A binder for this site on the ribonuclease VapC from a Trueperaceae bacterium faces a mixed chemical problem. The surface is mostly helical, with leucines, valines and a tyrosine lying among small polar residues and glutamates, so covering its greasy parts also means coming to terms with charged groups that are well solvated already. All structures here are predicted, and every statement about binding rests on a computed assessment of their interfaces, not on measurement.

The target sequence: MNAVVDTNVLIDYLQGRDEAARELERYRVVEVSAVSAAELWAGATTEKRENVVESLLATCVVVPVDDVVAREAGWLRRTRRVRLPDAIVWATARVRGYLLVTRDEGFPADAPEVRHPYRLEP

The starting minibinder, of 70 residues: MTEEERERLREERHRRRRPEVMRKAQRQFDAAYQAAGGKLSFIEKFSMRFAIAYEVFKESKAEIRREEEQ

Structure prediction before any mutation:
Amino acid sequence: MNAVVDTNVLIDYLQGRDEAARELERYRVVEVSAVSAAELWAGATTEKRENVVESLLATCVVVPVDDVVAREAGWLRRTRRVRLPDAIVWATARVRGYLLVTRDEGFPADAPEVRHPYRLEP
Amino acid sequence: MTEEERERLREERHRRRRPEVMRKAQRQFDAAYQAAGGKLSFIEKFSMRFAIAYEVFKESKAEIRREEEQ
């Protein structure tokens, strides 16, 4: 099965969290919104980090924000009161017909496509 | 030319070559993935991509340094 994975789970993986590694192993294809890719690149402040991000994203499928995704994101932002970046990531999962995998509790728990795979210990 | 200017030019050359370096790394990954039977987990694919890219970038930097010595 495939999933759209949010930035926070990808960052957990890059930081060595076993929970994130186990989650990513569930999927044949890991898809990533272009918004999430941009967030990863924004954090890549060294050549080593750039190489890590580039290799990670090459292993994923980066999904662009096209007209279909943008229209759905606008609807979700308007009707579900999520921040625009979250609305775009959520819309991407809905348009692709895949789970959205995220630690962010700001997504509605009653959305069948939103999966909260783990919680990080304090 | 100052050392700071020389370093900046080296970084510009490296940056301009990055798309080609990544295409070479992708070709090497594709070959290795097929040799592994196309049965690698997400983690294994990521690790392999990173290792390959590291070596290809390292060789690209070495090539730039050799060209400066001519």

The binder's second helix lies along the site, and its first helix approaches the target's Glu47, Asn51 and Glu54. Each design changes one residue of the working design, the best found up to that point, and is compared with it.

The first design mutates phenylalanine 46 to tyrosine. This binder ring rests against the target's Tyr13, Leu14, Ser55 and Leu56. Predicted binding is essentially unchanged. The tyrosine keeps those neighbors and also reaches Thr59, so there seems to be room for a hydroxyl but little reward for it. Phe46 stays.

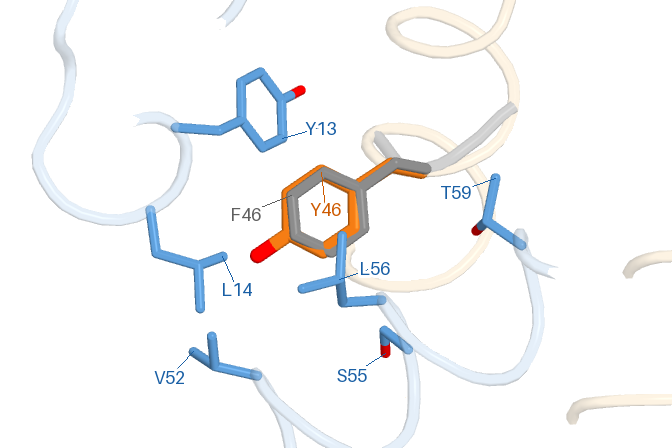
Phenylalanine 46 to tyrosine near the target's Tyr13, Leu14, Ser55 and Leu56, with the old side chain gray, the new one orange and target residues blue. Throughout, dashed lines are the polar contacts of just the one model drawn; a bond that most other predictions lack is treated as absent in the text.

Next comes lysine 45 to tyrosine, where the binder's lysine lies against the target's Thr59. The mutation is computed to be strongly unfavorable and is dropped. The complex can no longer be modelled reliably, so there are no new contacts to read; perhaps a rigid, neutral ring cannot stand in for a flexible, charged chain.

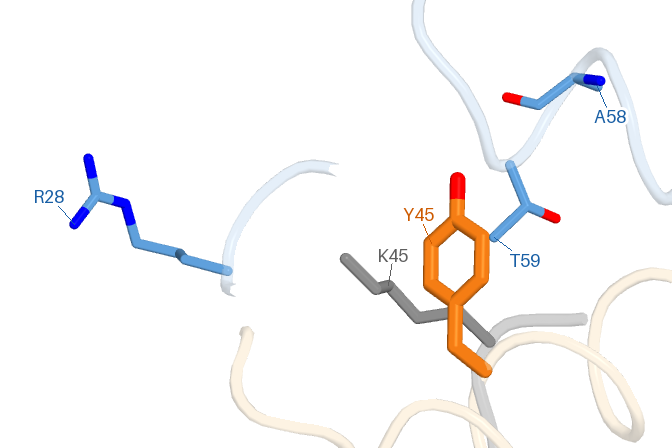
Lysine 45 to tyrosine, laid onto the earlier pose, with the target's Arg28, Ala58 and Thr59.

In the binder's first helix, Arg18 hydrogen-bonds to the target's Asn51 and forms a salt bridge with Glu54. Changing arginine 18 to proline is predicted to diminish binding. Proline makes no lasting contact with the target, and the binder's Phe57 lets go of Asn51. The binder's Arg17 takes over a hydrogen bond to Asn51, but that apparently does not make up the loss, and Arg18 is retained.

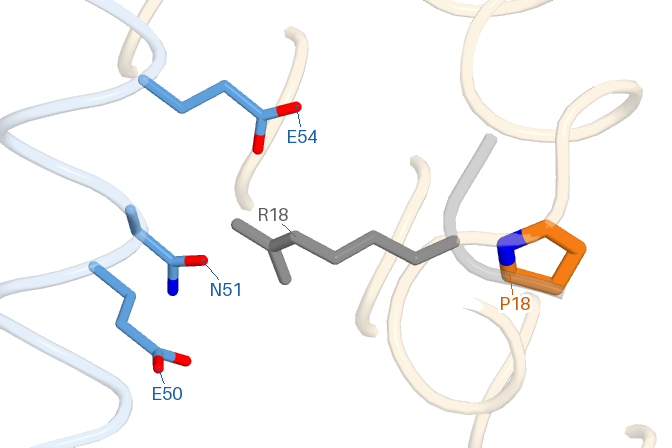
Arginine 18 to proline, beside the target's Glu50, Asn51 and Glu54.

Phenylalanine 57 to tyrosine alters a binder ring that touches the target's Asn51. The computed effect is neutral. The tyrosine lies against the target's Glu47 instead and hydrogen-bonds to it, probably an even trade, since exposed polar groups already bond well to water. The working design keeps Phe57.

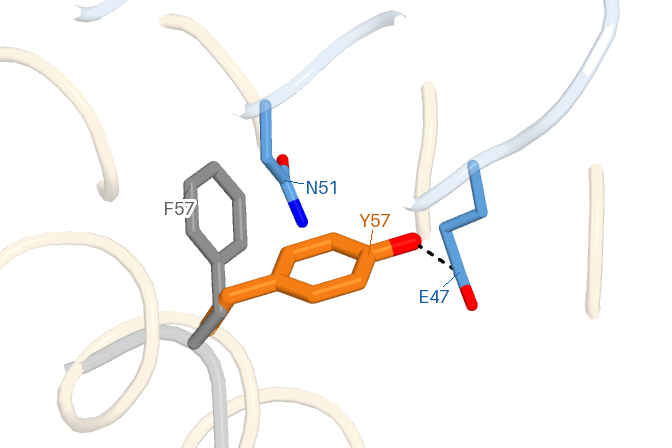
Phenylalanine 57 to tyrosine, with the target's Glu47 and Asn51.

Lysine 45 to alanine shortens the binder side chain that meets the target's Thr59. Predicted binding is much weaker, so the lysine remains. Alanine does not hold onto the target, and the whole binder shifts: its Arg18 loses the hydrogen bond to Asn51, Phe42 leaves Leu56, Met22 slides from Glu54 to Ala58, and His14 bonds to Glu54. The lysine may help set the register of the interface, a larger role than its modest contact suggests.

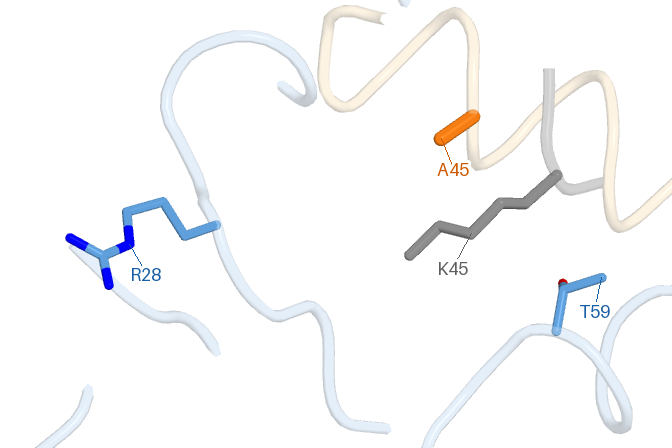
Lysine 45 to alanine, near the target's Arg28 and Thr59.

Another design takes arginine 18 to tyrosine, replacing the binder's partner for the target's Asn51 and Glu54. This is predicted to diminish binding sharply and is set aside. The ring leans on Glu54 but makes neither the salt bridge nor the hydrogen bond, and the binder's Phe57 loses Asn51. Covering a carboxylate without offering it a countercharge is probably costly.

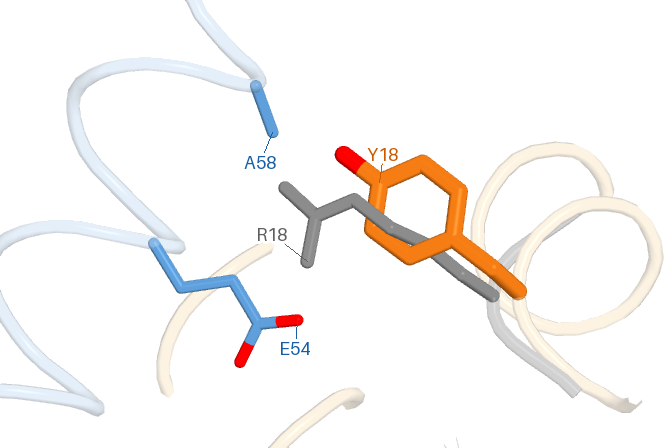
Arginine 18 to tyrosine, with the old binder laid onto the new pose, near the target's Glu54 and Ala58.

The binder's Phe50 sits over the target's Asn51, Val52 and Ser55. Mutating phenylalanine 50 to tyrosine is computed to be favorable, and this becomes the working design. The ring keeps the same neighbors, while elsewhere the binder's Arg15 gains a salt bridge to the target's Glu50. A hydroxyl may suit these partly polar surroundings, although no new hydrogen bond from it appears to explain the gain.

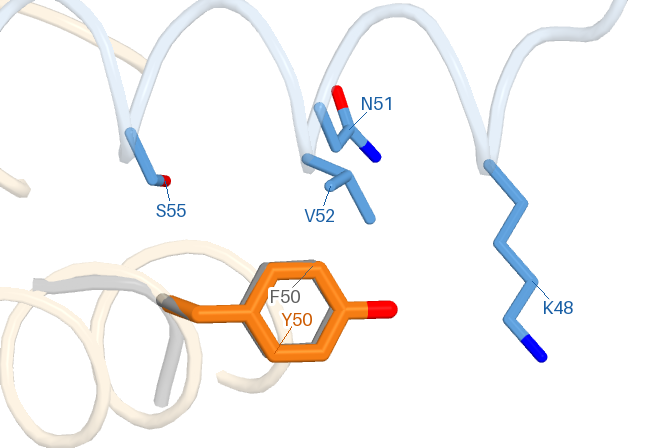
Phenylalanine 50 to tyrosine, among the target's Lys48, Asn51, Val52 and Ser55.

With Tyr50 in place, lysine 45 to arginine changes the binder residue beside the target's Thr59. Predicted binding holds level, and the mutation is not carried forward. Arginine makes the same contact. Unlike alanine and tyrosine, it shares lysine's long, flexible chain and positive charge, which is presumably why it is tolerated.

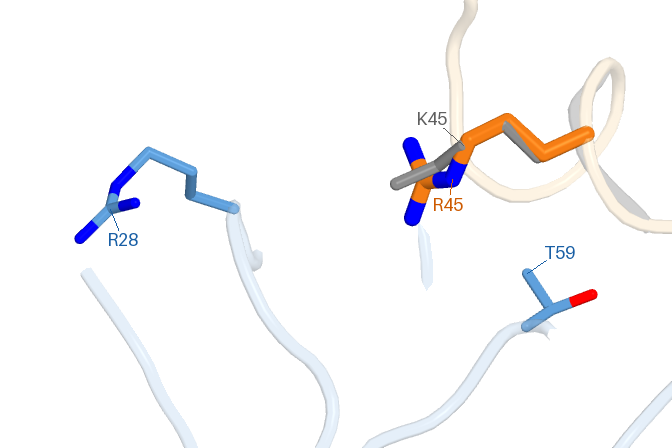
Lysine 45 to arginine, with the target's Arg28 and Thr59.

Leucine 9 to arginine concerns a residue in the binder's first helix that has no regular contact with the target. It is computed to make little difference, and Leu9 stays. The arginine also remains clear of the target. The bridge from the binder's Arg15 to the target's Glu50 disappears without evident cost, suggesting that it contributes little.

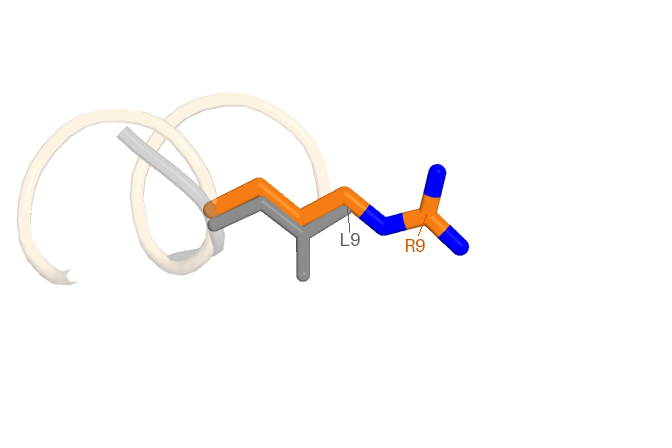
Leucine 9 to arginine, with no target residue close enough to be drawn.

The binder's Tyr54 likewise has no persistent partner on the target. With tyrosine 54 to glutamate, predicted binding is about the same. The new glutamate only grazes the target's Lys48, and the binder's Arg18 adds a hydrogen bond to the backbone of the target's Glu50. The opposite charges probably meet too loosely to matter, and the working design is unchanged.

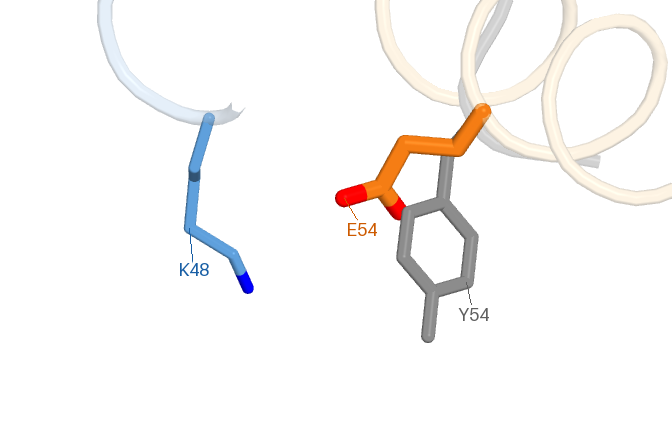
Tyrosine 54 to glutamate in the binder, near the target's Lys48.

Arginine 18 to valine puts a small branched residue where the binder engages the target's Asn51 and Glu54. The result is weaker predicted binding, and the design is discarded. Valine loses touch with the target, as expected of a side chain with neither reach nor polar groups. Elsewhere the binder's Phe42 picks up Tyr13, while Arg15 parts from Glu50 and Phe46 from Thr59.

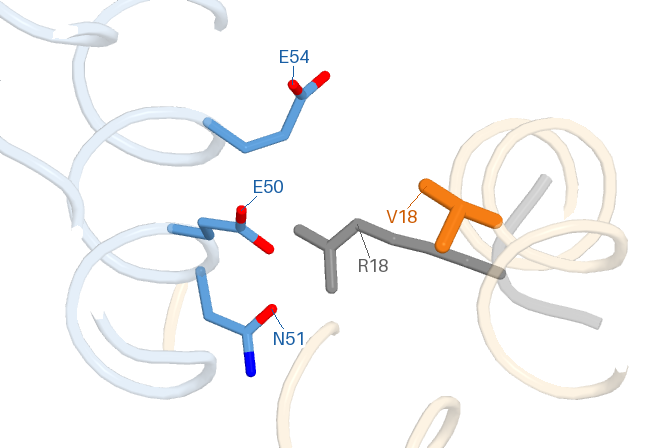
Arginine 18 to valine, with the target's Glu50, Asn51 and Glu54.

In the binder's second helix, Ala53 just brushes the target's Ser55. Alanine 53 to leucine is predicted to boost binding and joins Tyr50 in the working design. Leucine extends to the target's Asn51 and Glu54, likely filling space that the methyl group left open; even polar residues have carbon atoms to nestle against. The gain comes despite loss of the bridge from the binder's Arg15 to Glu50.

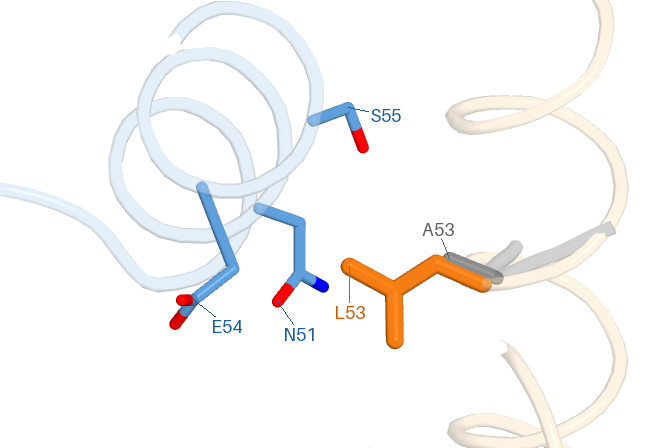
Alanine 53 to leucine, against the target's Asn51, Glu54 and Ser55.

On this background, lysine 45 to arginine again exchanges the binder residue at the target's Thr59. The computed outcome is no real change, so lysine is kept. Arginine preserves the contact, and the binder's Phe42 adds a touch on Tyr13 and a backbone hydrogen bond to Glu25, adjustments that seem too small to count.

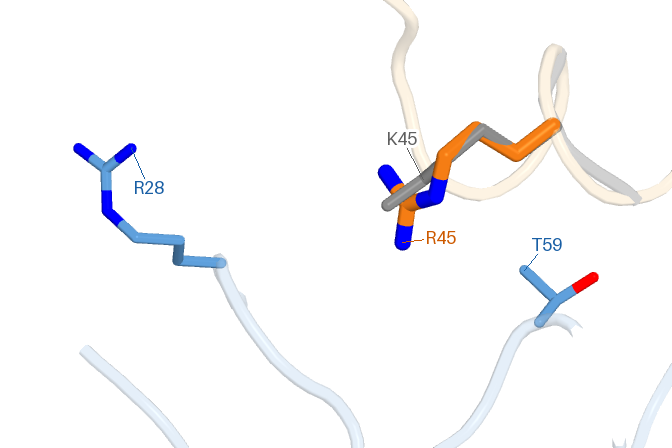
Lysine 45 to arginine in the Leu53 design, near the target's Arg28 and Thr59.

The binder's Phe46 now nestles among the target's Tyr13, Leu14, Val52, Ser55, Leu56 and Thr59. For phenylalanine 46 to lysine, predicted binding is far weaker, and the mutation is rejected. No dependable arrangement of the complex emerges. Since tyrosine is tolerated here, the likely trouble is losing the ring and pushing a charge into a largely nonpolar hollow.

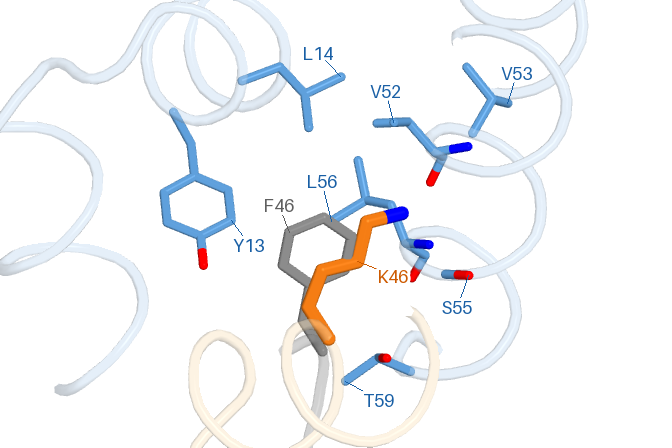
Phenylalanine 46 to lysine, laid onto the earlier pose, with the target's Tyr13, Leu14, Val52 and Leu56 among the surrounding residues.

Arginine 18 to glutamine places a neutral amide where the binder bonds to the target's Asn51 and Glu54. It is computed to be unfavorable and is not adopted. Glutamine holds neither partner. Contacts also shuffle elsewhere: the binder's Ser41 loses its hydrogen bond to Glu25, for instance, while the backbone of Phe42 gains one. Polarity alone appears insufficient without arginine's length and charge.

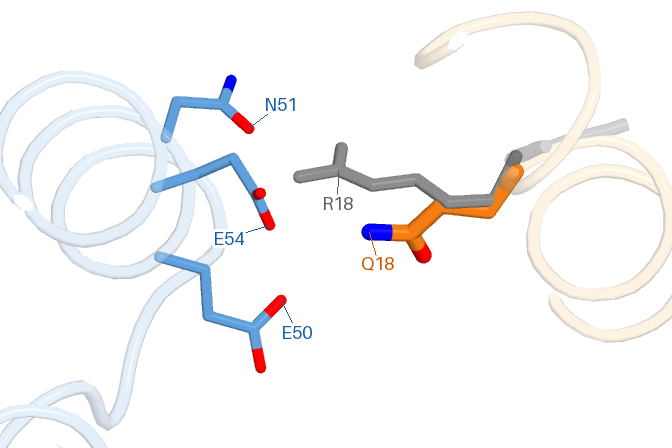
Arginine 18 to glutamine, beside the target's Glu50, Asn51 and Glu54.

The binder's Arg49 stretches across the target's Ala58 and Thr59. Replacing it, arginine 49 to leucine, is predicted to diminish binding, so Arg49 remains. Leucine touches Ser55 and Ala58 but no longer Thr59. The arginine has no salt bridge to lose, so its advantage may lie in reach, and a greasier side chain is not automatically a better fit.

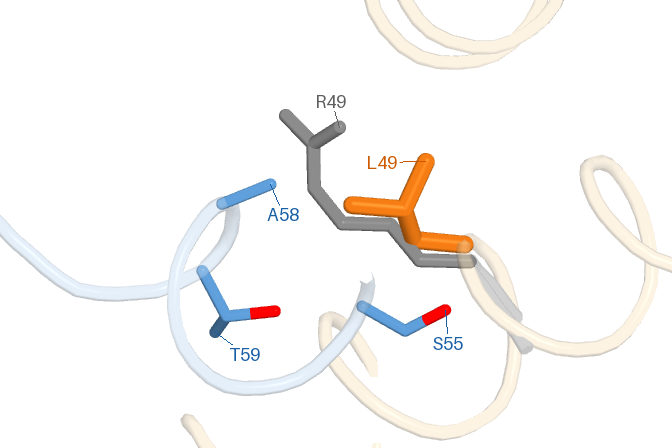
Arginine 49 to leucine, with the target's Ser55, Ala58 and Thr59.

Phenylalanine 42 to leucine alters the binder ring seated among the target's Leu24, Val30, Leu56, Thr59 and Cys60. Predicted binding weakens, and the phenylalanine stays. Leucine retains only Val30 and Thr59; the binder's Ile43 also loses its backbone hydrogen bond to Glu25, and Lys45 comes off Thr59. The smaller side chain probably underfills the pocket and unsettles its neighbors.

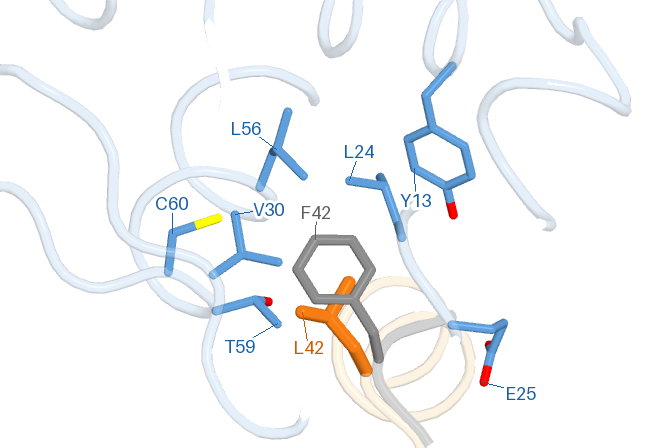
Phenylalanine 42 to leucine, among the target's Leu24, Val30, Leu56, Thr59 and Cys60.

Back in the first helix, the binder's Met22 rests on the target's Glu54. Methionine 22 to leucine gives stronger predicted binding and enters the working design. Leucine touches the same glutamate, so the contacts do not explain the improvement. One possibility is that a less flexible side chain gives up less freedom when it settles against the target.

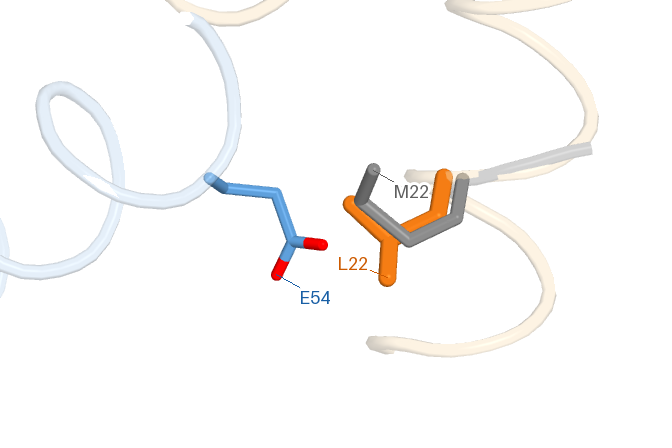
Methionine 22 to leucine, next to the target's Glu54.

With Leu22 present, lysine 45 to arginine revisits the binder's contact with the target's Thr59. Predicted binding is neither stronger nor weaker to any clear degree, and Lys45 stands. Arginine keeps the contact and adds a hydrogen bond to the backbone of Thr59, but that bond is perhaps too exposed to be worth much.

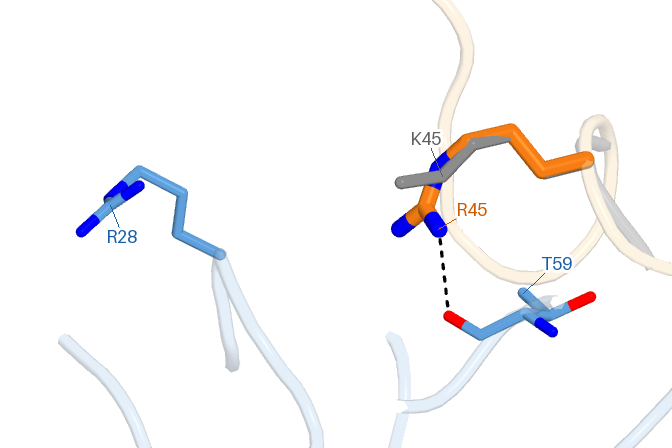
Lysine 45 to arginine in the Leu22 design, with the target's Arg28 and Thr59.

The best design overall carries phenylalanine 50 to tyrosine, alanine 53 to leucine and methionine 22 to leucine. Its predicted binding is far stronger than that of the starting minibinder, and its interface is modelled with confidence.

Its sequence: MTEEERERLREERHRRRRPEVLRKAQRQFDAAYQAAGGKLSFIEKFSMRYAILYEVFKESKAEIRREEEQ

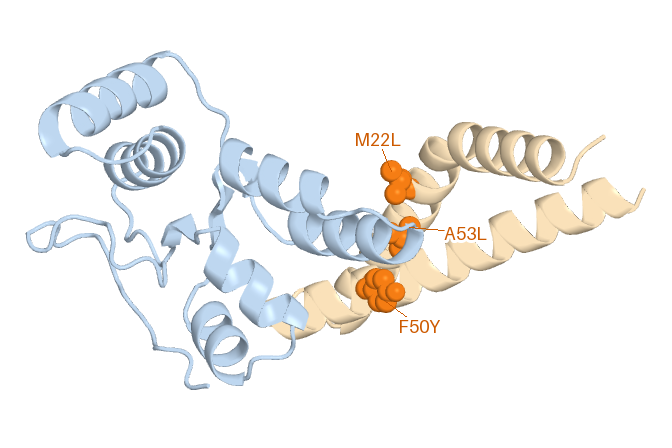
The whole final complex, with the target pale blue, the binder pale orange and the side chains that differ from the start as orange spheres.

For this target, the predictions favor a binder anchored by aromatic rings. Phe42 fills the pocket formed by the target's Leu24, Val30, Leu56 and Cys60, where leucine seems too small. Position 46, against the target's Tyr13 and Leu14, accepts phenylalanine or tyrosine, whereas lysine is heavily disfavored. Beside these rings, the binder's Ser41 and the backbone of Ile43 hydrogen-bond to the target's Glu25, though neither position was varied.

Around that core, the predictions favor long, basic side chains. Binder position 18 wants arginine to engage the target's Asn51 and Glu54, and proline, tyrosine, valine and glutamine all fall short. Position 45 takes lysine or arginine against the target's Thr59, with alanine and tyrosine to be avoided, and position 49 prefers arginine to leucine. Near the target's Glu47, the binder's Lys61 supplies a salt bridge and its Glu11 brings a like charge close, both untested.

The computed gains come from closely related or better-fitting side chains along the target helix bearing Asn51, Glu54 and Ser55: tyrosine at binder position 50, and leucine at 53 and 22. The predictions favor these refinements, with the anchors left intact, over extra polar contacts at the rim, which bring no clear benefit.